# Shaping a nanobody against a MaoC-like acyl dehydratase

The target is a bacterial MaoC-like acyl dehydratase: MEIGEVLPEFTCPPVTRTQLALFAGASGDHNPIHVDEDAAKASGLPGAIIHGMLSMAVLGQLVTGWVPQKNLRSFATRFAAMNYPGDAIICRGKVVGKCQEGGENLVDLELEAWNSRGEKTLAGSARVMLS

The starting nanobody, numbered sequentially along its chain, is: EVQLQASGGGFVQPGGSLRLSCAASGATSSNYYMGWFRQAPGKEREFVSAISSGFLGLHYYADSVKGRFTISRDNSKNTVYLQMNSLRAEDTATYYCAWTRYMYGYDSFEYWGQGTQVTVSS

This is the structural model for those sequences.
């Protein structure tokens, strides 16, 4: 891998309300702002939003689809904007650094997620062992 | 071992549409990718599109086909489809279905099907 090389970009299709409900059950995050339009609007949001952890899991698949999970040494994200039901999530990644530590070849990745309205929703980073 | 059966190729005029399908059989993991590659005479095989298994069904597209091709999966079958719209002469190629556990680069797919010919000509 060379600095500047990109990972396979993907699009997650619009997350359905059914997928949100299943994720709420599996994750234990039952906050109504994720599943109930009226509750979200009562909380001052323009509508229901998807879980932050679901968005992070989607972005993380740039890496876990690329290499075995045991090769992932760190993964961090910062939330920047919201995803709503009906939005697609577009994920991109690129190599921004290389180093060698303890006989392991490591790469540093810059990751980002975008909603279908053109807003960046996550900014992320990861460190991955390639050998 | 994964076996792949591709179908749906054919002869079509520019602007037309075709739908390819690929059925997978054999031992499978719960996490994998299926996709399509193509190779025109005298050119290198190139990635077209892929879709992930599992809950969300992540879609991958080469820049040259975005907006014209749509990949999809039948959740009840190990079958993927490539809907090819607005076909152009440069889409003429042999199309190959492929399967992999990891997408370590587009050319890392582990199992390959027989090609199906797509010809776009007036």

All structures here are computed, so read every effect on binding as a prediction rather than a measurement.

## CDR2 and its neighboring loops

What happens if CDR2 takes the mutation L58V? The nanobody becomes a far poorer predicted binder. Its Leu58 rests against the target's strand residues Phe10 and Cys12 and the helix residue Gln61; with valine, the model finds no reliable binding arrangement. Valine is also hydrophobic, but it is shorter and branches closer to the backbone, so it may not fit that space.

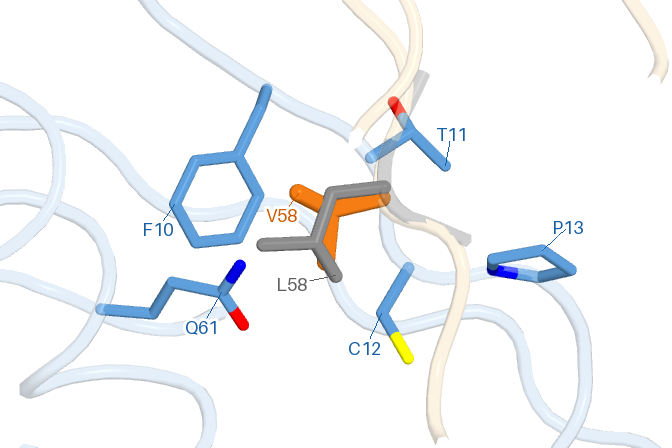
L58V near target Phe10, Cys12 and Gln61, with the old side chain gray, the new one orange and target residues blue. Only one of the repeated predictions is pictured each time, with dashes for its possible hydrogen bonds; the description keeps to bonds found in a majority of the models.

How does F55G/L58M/Y102V fare? It scores far below the baseline, still the starting design, and cannot be placed confidently. Besides altering Leu58, this step removes two of the binder's aromatic rings: Phe55, which lies against target Gln19 and Leu22, and CDR3's Tyr102, which covers target Trp66, Val67 and Pro68. Any of these changes could be responsible.

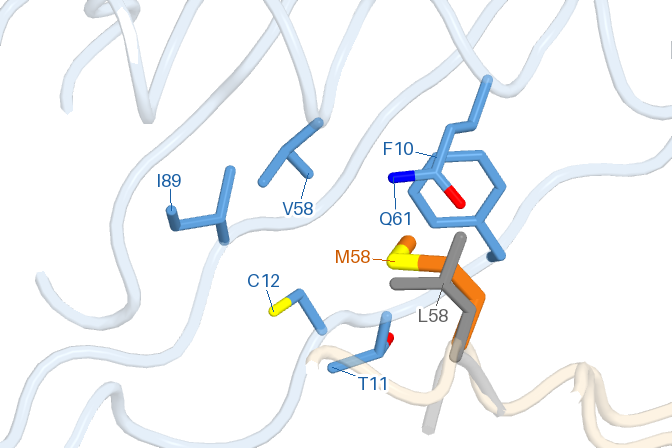
L58M, overlaid on the baseline pose, near target Phe10, Cys12 and Gln61.

And L56I/G57N/Y102P? The predicted effect is strongly negative, again with no dependable pose. In the baseline, the binder's Leu56 touches target Cys12 and Val58, while Gly57 grazes target Thr11 and Pro13. Isoleucine, asparagine and proline each allow less backbone freedom than the residue they replace, which might strain the loops.

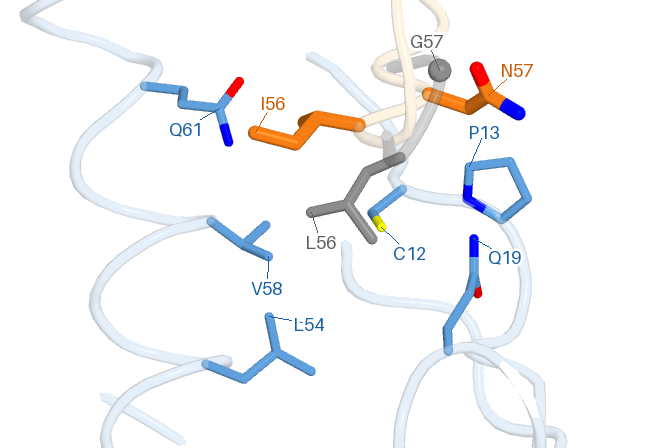
L56I/G57N, overlaid on the baseline pose, near target Cys12, Pro13 and Val58.

## CDR3 at Trp66, and CDR2 at the strand

What does Y102Q/Y104M/G105K do in CDR3? It is predicted to improve binding and becomes the baseline. Both of the binder's tyrosines lay against target Trp66 and Val67. Gln102 now hydrogen-bonds to the Val67 backbone and keeps the tyrosine's contact with target Pro68. Met104 still touches Trp66 and bonds to it through its own backbone, while Lys105 only brushes target Met1 and Glu5. The new hydrogen bonds plausibly help, though no single mutation can take the credit.

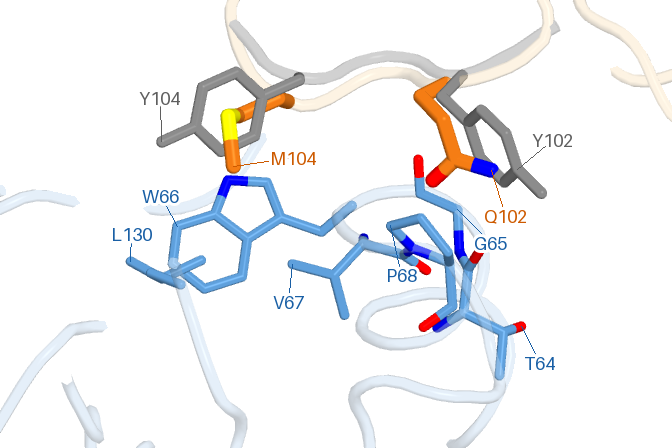
Y102Q/Y104M beside target Trp66, Val67 and Pro68.

Back in CDR2, what about L58W? It comes out far behind in the prediction, and its position on the target is uncertain. Tryptophan is probably too bulky for the spot leucine fills among target Phe10, Cys12 and Gln61. Together with valine, this suggests that shape matters here as well as hydrophobicity.

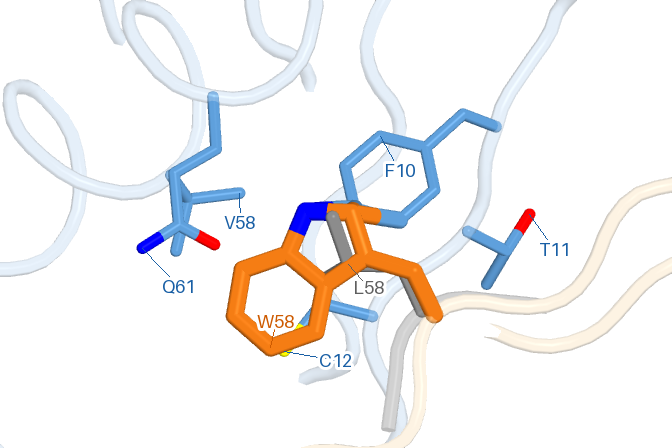
L58W near target Phe10, Cys12 and Gln61.

How does CDR3 respond to M104W? Predicted binding is about the same, and the baseline keeps methionine. The new ring still leans on target Trp66, but the backbone hydrogen bond is gone. Extra bulk seems to be accommodated here without adding anything overall.

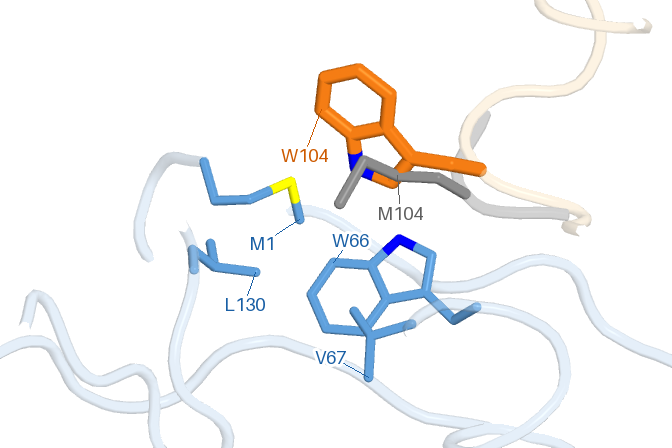
M104W beside target Trp66 and Val67.

What comes of L58S/Q102N/M103I? This is a much poorer predicted binder, with no trustworthy pose. Small, polar serine replaces the binder's Leu58, and asparagine shortens the side chain that bonded to target Val67. Isoleucine replaces Met103, which touches target Pro8 and shares a backbone hydrogen bond with target Gly65. Losing leucine is a likely contributor, but the step does not isolate it.

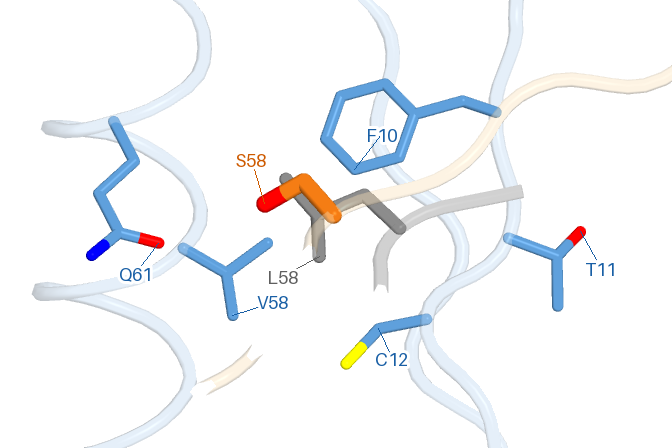
L58S near target Phe10, Cys12 and Gln61.

Does Y106K, further along CDR3, make a difference? The prediction is essentially unchanged, so the baseline stands. The binder's Tyr106 lies against target Pro8, whereas lysine makes no lasting contact. That ring apparently contributes little.

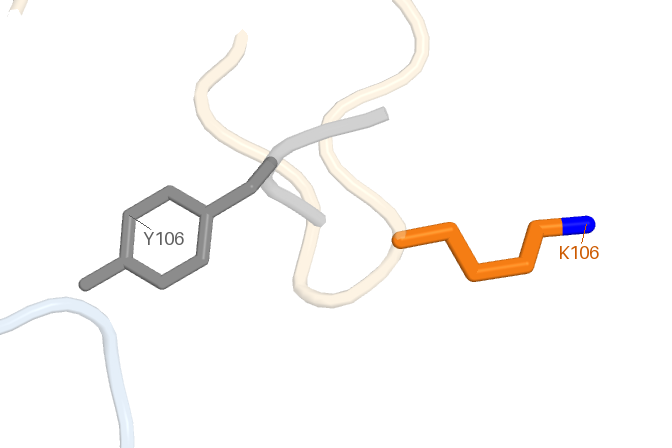
Y106K, with the previous binder overlaid on the new pose and no target residue close enough to draw.

What about M104R? It scores above the baseline and is carried forward. Like methionine, the binder's Arg104 lies against target Trp66 and bonds to it through its own backbone, but it adds a hydrogen bond to the Trp66 backbone. Arginine combines a long stem for packing with a tip that donates hydrogen bonds, which may explain its advantage over methionine and tryptophan.

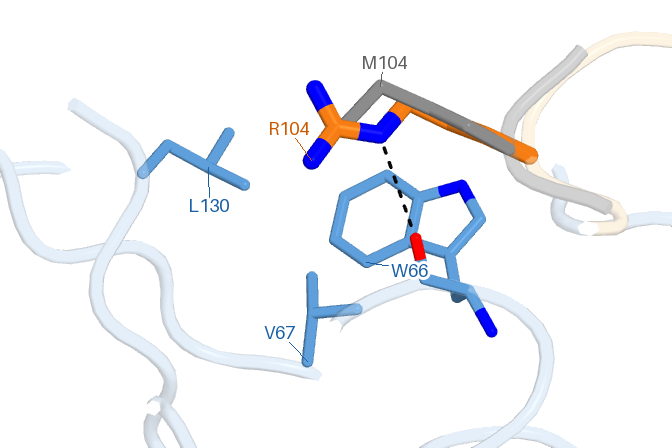
M104R beside target Trp66, Val67 and Leu130.

## CDR1 and CDR3 around Gly65

How does Y33S/R104F/Y106D compare? It is predicted to impair binding severely, and the model cannot settle on a pose. In CDR1, serine replaces the ring that sat against target Gly65 in the starting design. In CDR3, phenylalanine lacks arginine's polar tip, and aspartate puts a charge where tyrosine met target Pro8. Their individual costs are unknown.

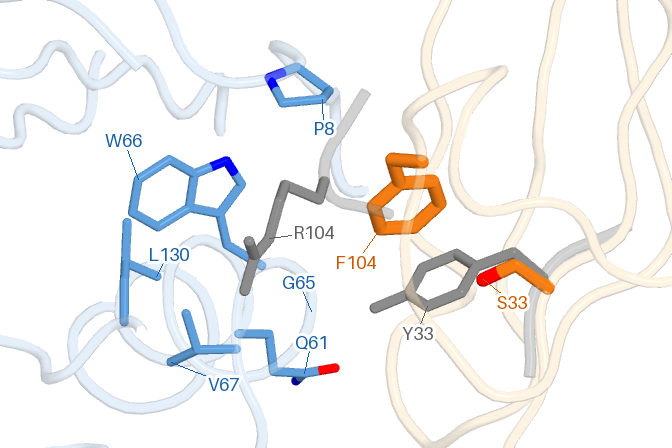
Y33S/R104F, overlaid on the baseline pose, near target Gln61, Gly65 and Trp66.

And Y33D/R104Y/Y106R, at the same positions? This also falls far behind in the prediction, without a credible pose. The binder again gives up Arg104's contacts with target Trp66. Since single mutations at 104 and 106 were tolerated earlier, suspicion falls on the loss of Tyr33, though that remains an inference.

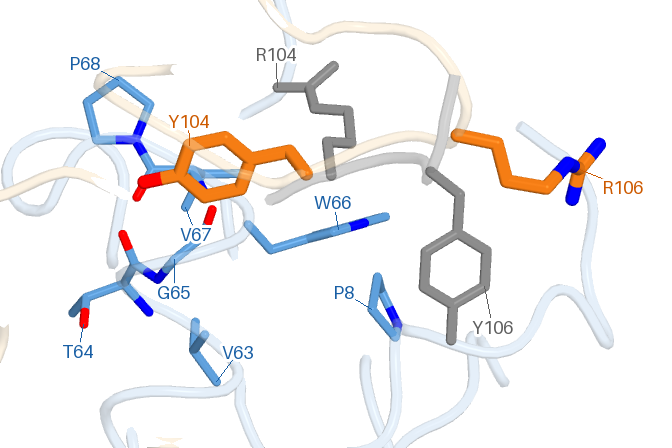
R104Y/Y106R, overlaid on the baseline pose, near target Pro8, Gly65 and Trp66.

## The CDR2 patch and its surroundings

What does L56W/H59Y/Q102S bring? The result is a better predicted binder, which becomes the baseline. By this stage the binder's Leu56 touches only target Cys12. Trp56 keeps that contact and spreads across target Val15, Gln19, Phe23, Leu54 and Val58, a mostly hydrophobic patch well suited to a broad ring.

The binder's Tyr59 keeps histidine's backbone hydrogen bond to target Thr11 and its contact with Pro13, and now packs against Thr11 too. Ser102 gives up glutamine's bond to target Val67 and only skims Gly65 and Trp66. Trp56 looks like the main gain, but it is not tested alone.

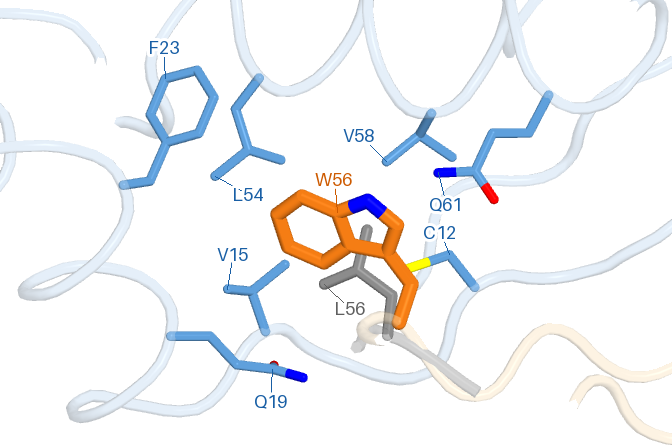
L56W among target Cys12, Val15, Gln19, Phe23, Leu54 and Val58.

What is the effect of Y33P in CDR1? The predicted effect is large and negative. The binder's Tyr33 now only grazes target Gln61 and Gly65, and proline makes no steady contact. So small a loss does not explain the result. Tyrosine may help support the nanobody's own loops, which would also fit the serine and aspartate variants.

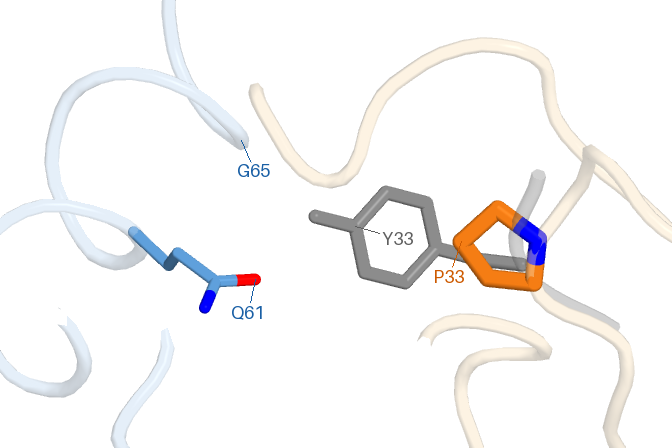
Y33P near target Gln61 and Gly65.

Where does L58F/Y59S/S102P land? It scores far below the baseline, with no convincing pose. Phenylalanine enlarges the binder's side chain beside target Phe10 and Cys12, serine removes the ring on target Thr11 and Pro13, and proline stiffens CDR3. The outcome fits the other Leu58 replacements, though all three mutations may contribute.

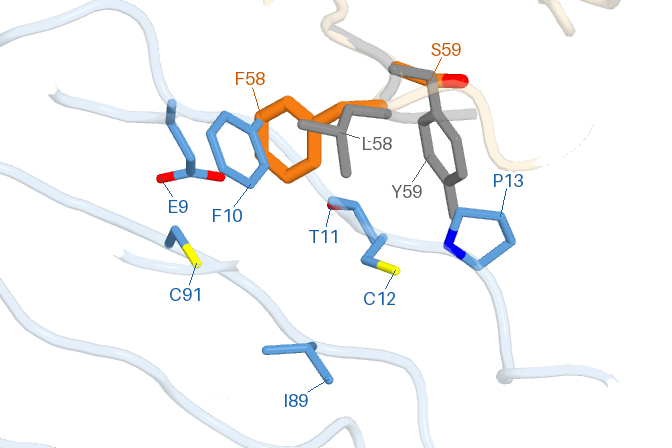
L58F/Y59S, overlaid on the baseline pose, near target Phe10, Thr11, Cys12 and Pro13.

What does L58W do on the current baseline? It is again predicted to impair binding sharply. This time there is a pose to inspect: tryptophan touches target Phe10, Cys12 and Gln61, just as leucine does, but the binder's framework Lys66 loses its salt bridge to target Glu9. The larger ring may nudge the nanobody out of position.

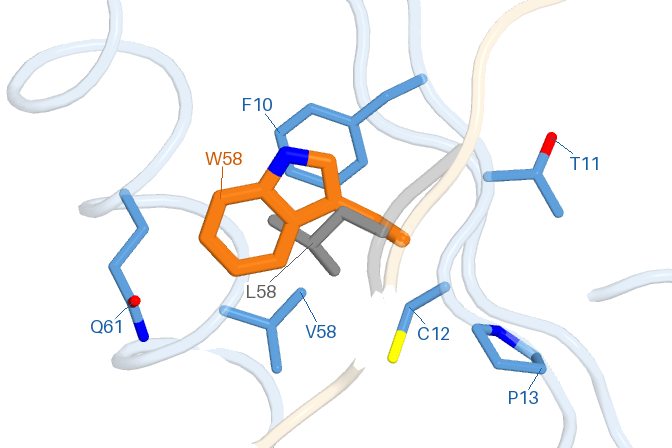
L58W beside target Phe10, Cys12 and Gln61.

What about G57N/Y59F/S102T? It comes out behind in the prediction. The binder's Asn57 and Thr102 make only the faint contacts their predecessors did. Phe59 keeps the backbone bond to target Thr11 but no longer packs against it. The binder's unmutated Trp56 gains target Gln61 while losing Val15, Gln19 and Phe23, suggesting that nearby changes shift it off part of its patch.

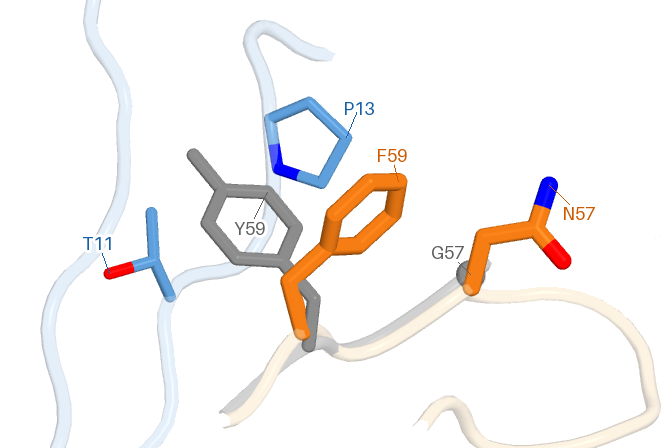
G57N/Y59F beside target Thr11 and Pro13.

## What this target wants from a binder

The best design carries L56W/H59Y/Y102S/Y104R/G105K relative to the start. It is a far better predicted binder, with a confidently modeled interface: EVQLQASGGGFVQPGGSLRLSCAASGATSSNYYMGWFRQAPGKEREFVSAISSGFWGLYYYADSVKGRFTISRDNSKNTVYLQMNSLRAEDTATYYCAWTRSMRKYDSFEYWGQGTQVTVSS

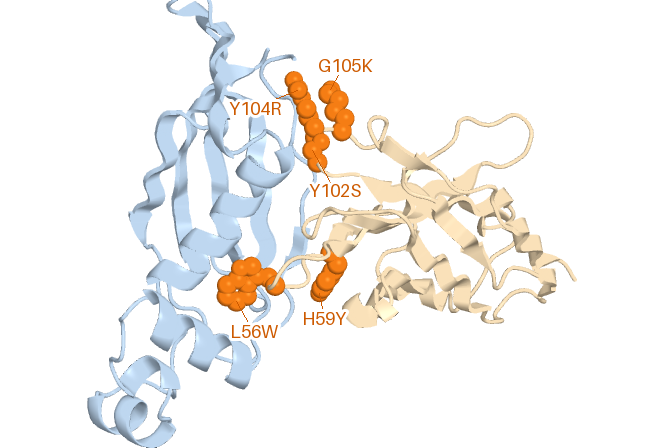
The final complex, with the target pale blue, the binder pale orange and side chains that differ from the start as orange spheres.

The predictions favor an interface built around the binder's CDR2. Trp56 covers the hydrophobic patch around target Phe23, Leu54 and Val58, while Phe55 meets target Gln19 and Leu22. Leu58 fits against target Phe10, Cys12 and Gln61, and Tyr59 pairs its backbone with target Thr11. In the framework, Tyr60 lies along target Pro8 to Phe10, and Lys66 forms a salt bridge with target Glu9.

In CDR3, they favor keeping Met103, with its backbone bond to target Gly65, and placing a long hydrogen-bond donor, arginine, at 104 beside target Trp66. Position 102 can be small and polar, and the ring at 106 appears dispensable.

Above all, the predictions argue against replacing the binder's Leu58 or Tyr33, since every variant that does so falls far behind. Asparagine at 57 and proline at 102 also look risky, though both appear only alongside other mutations.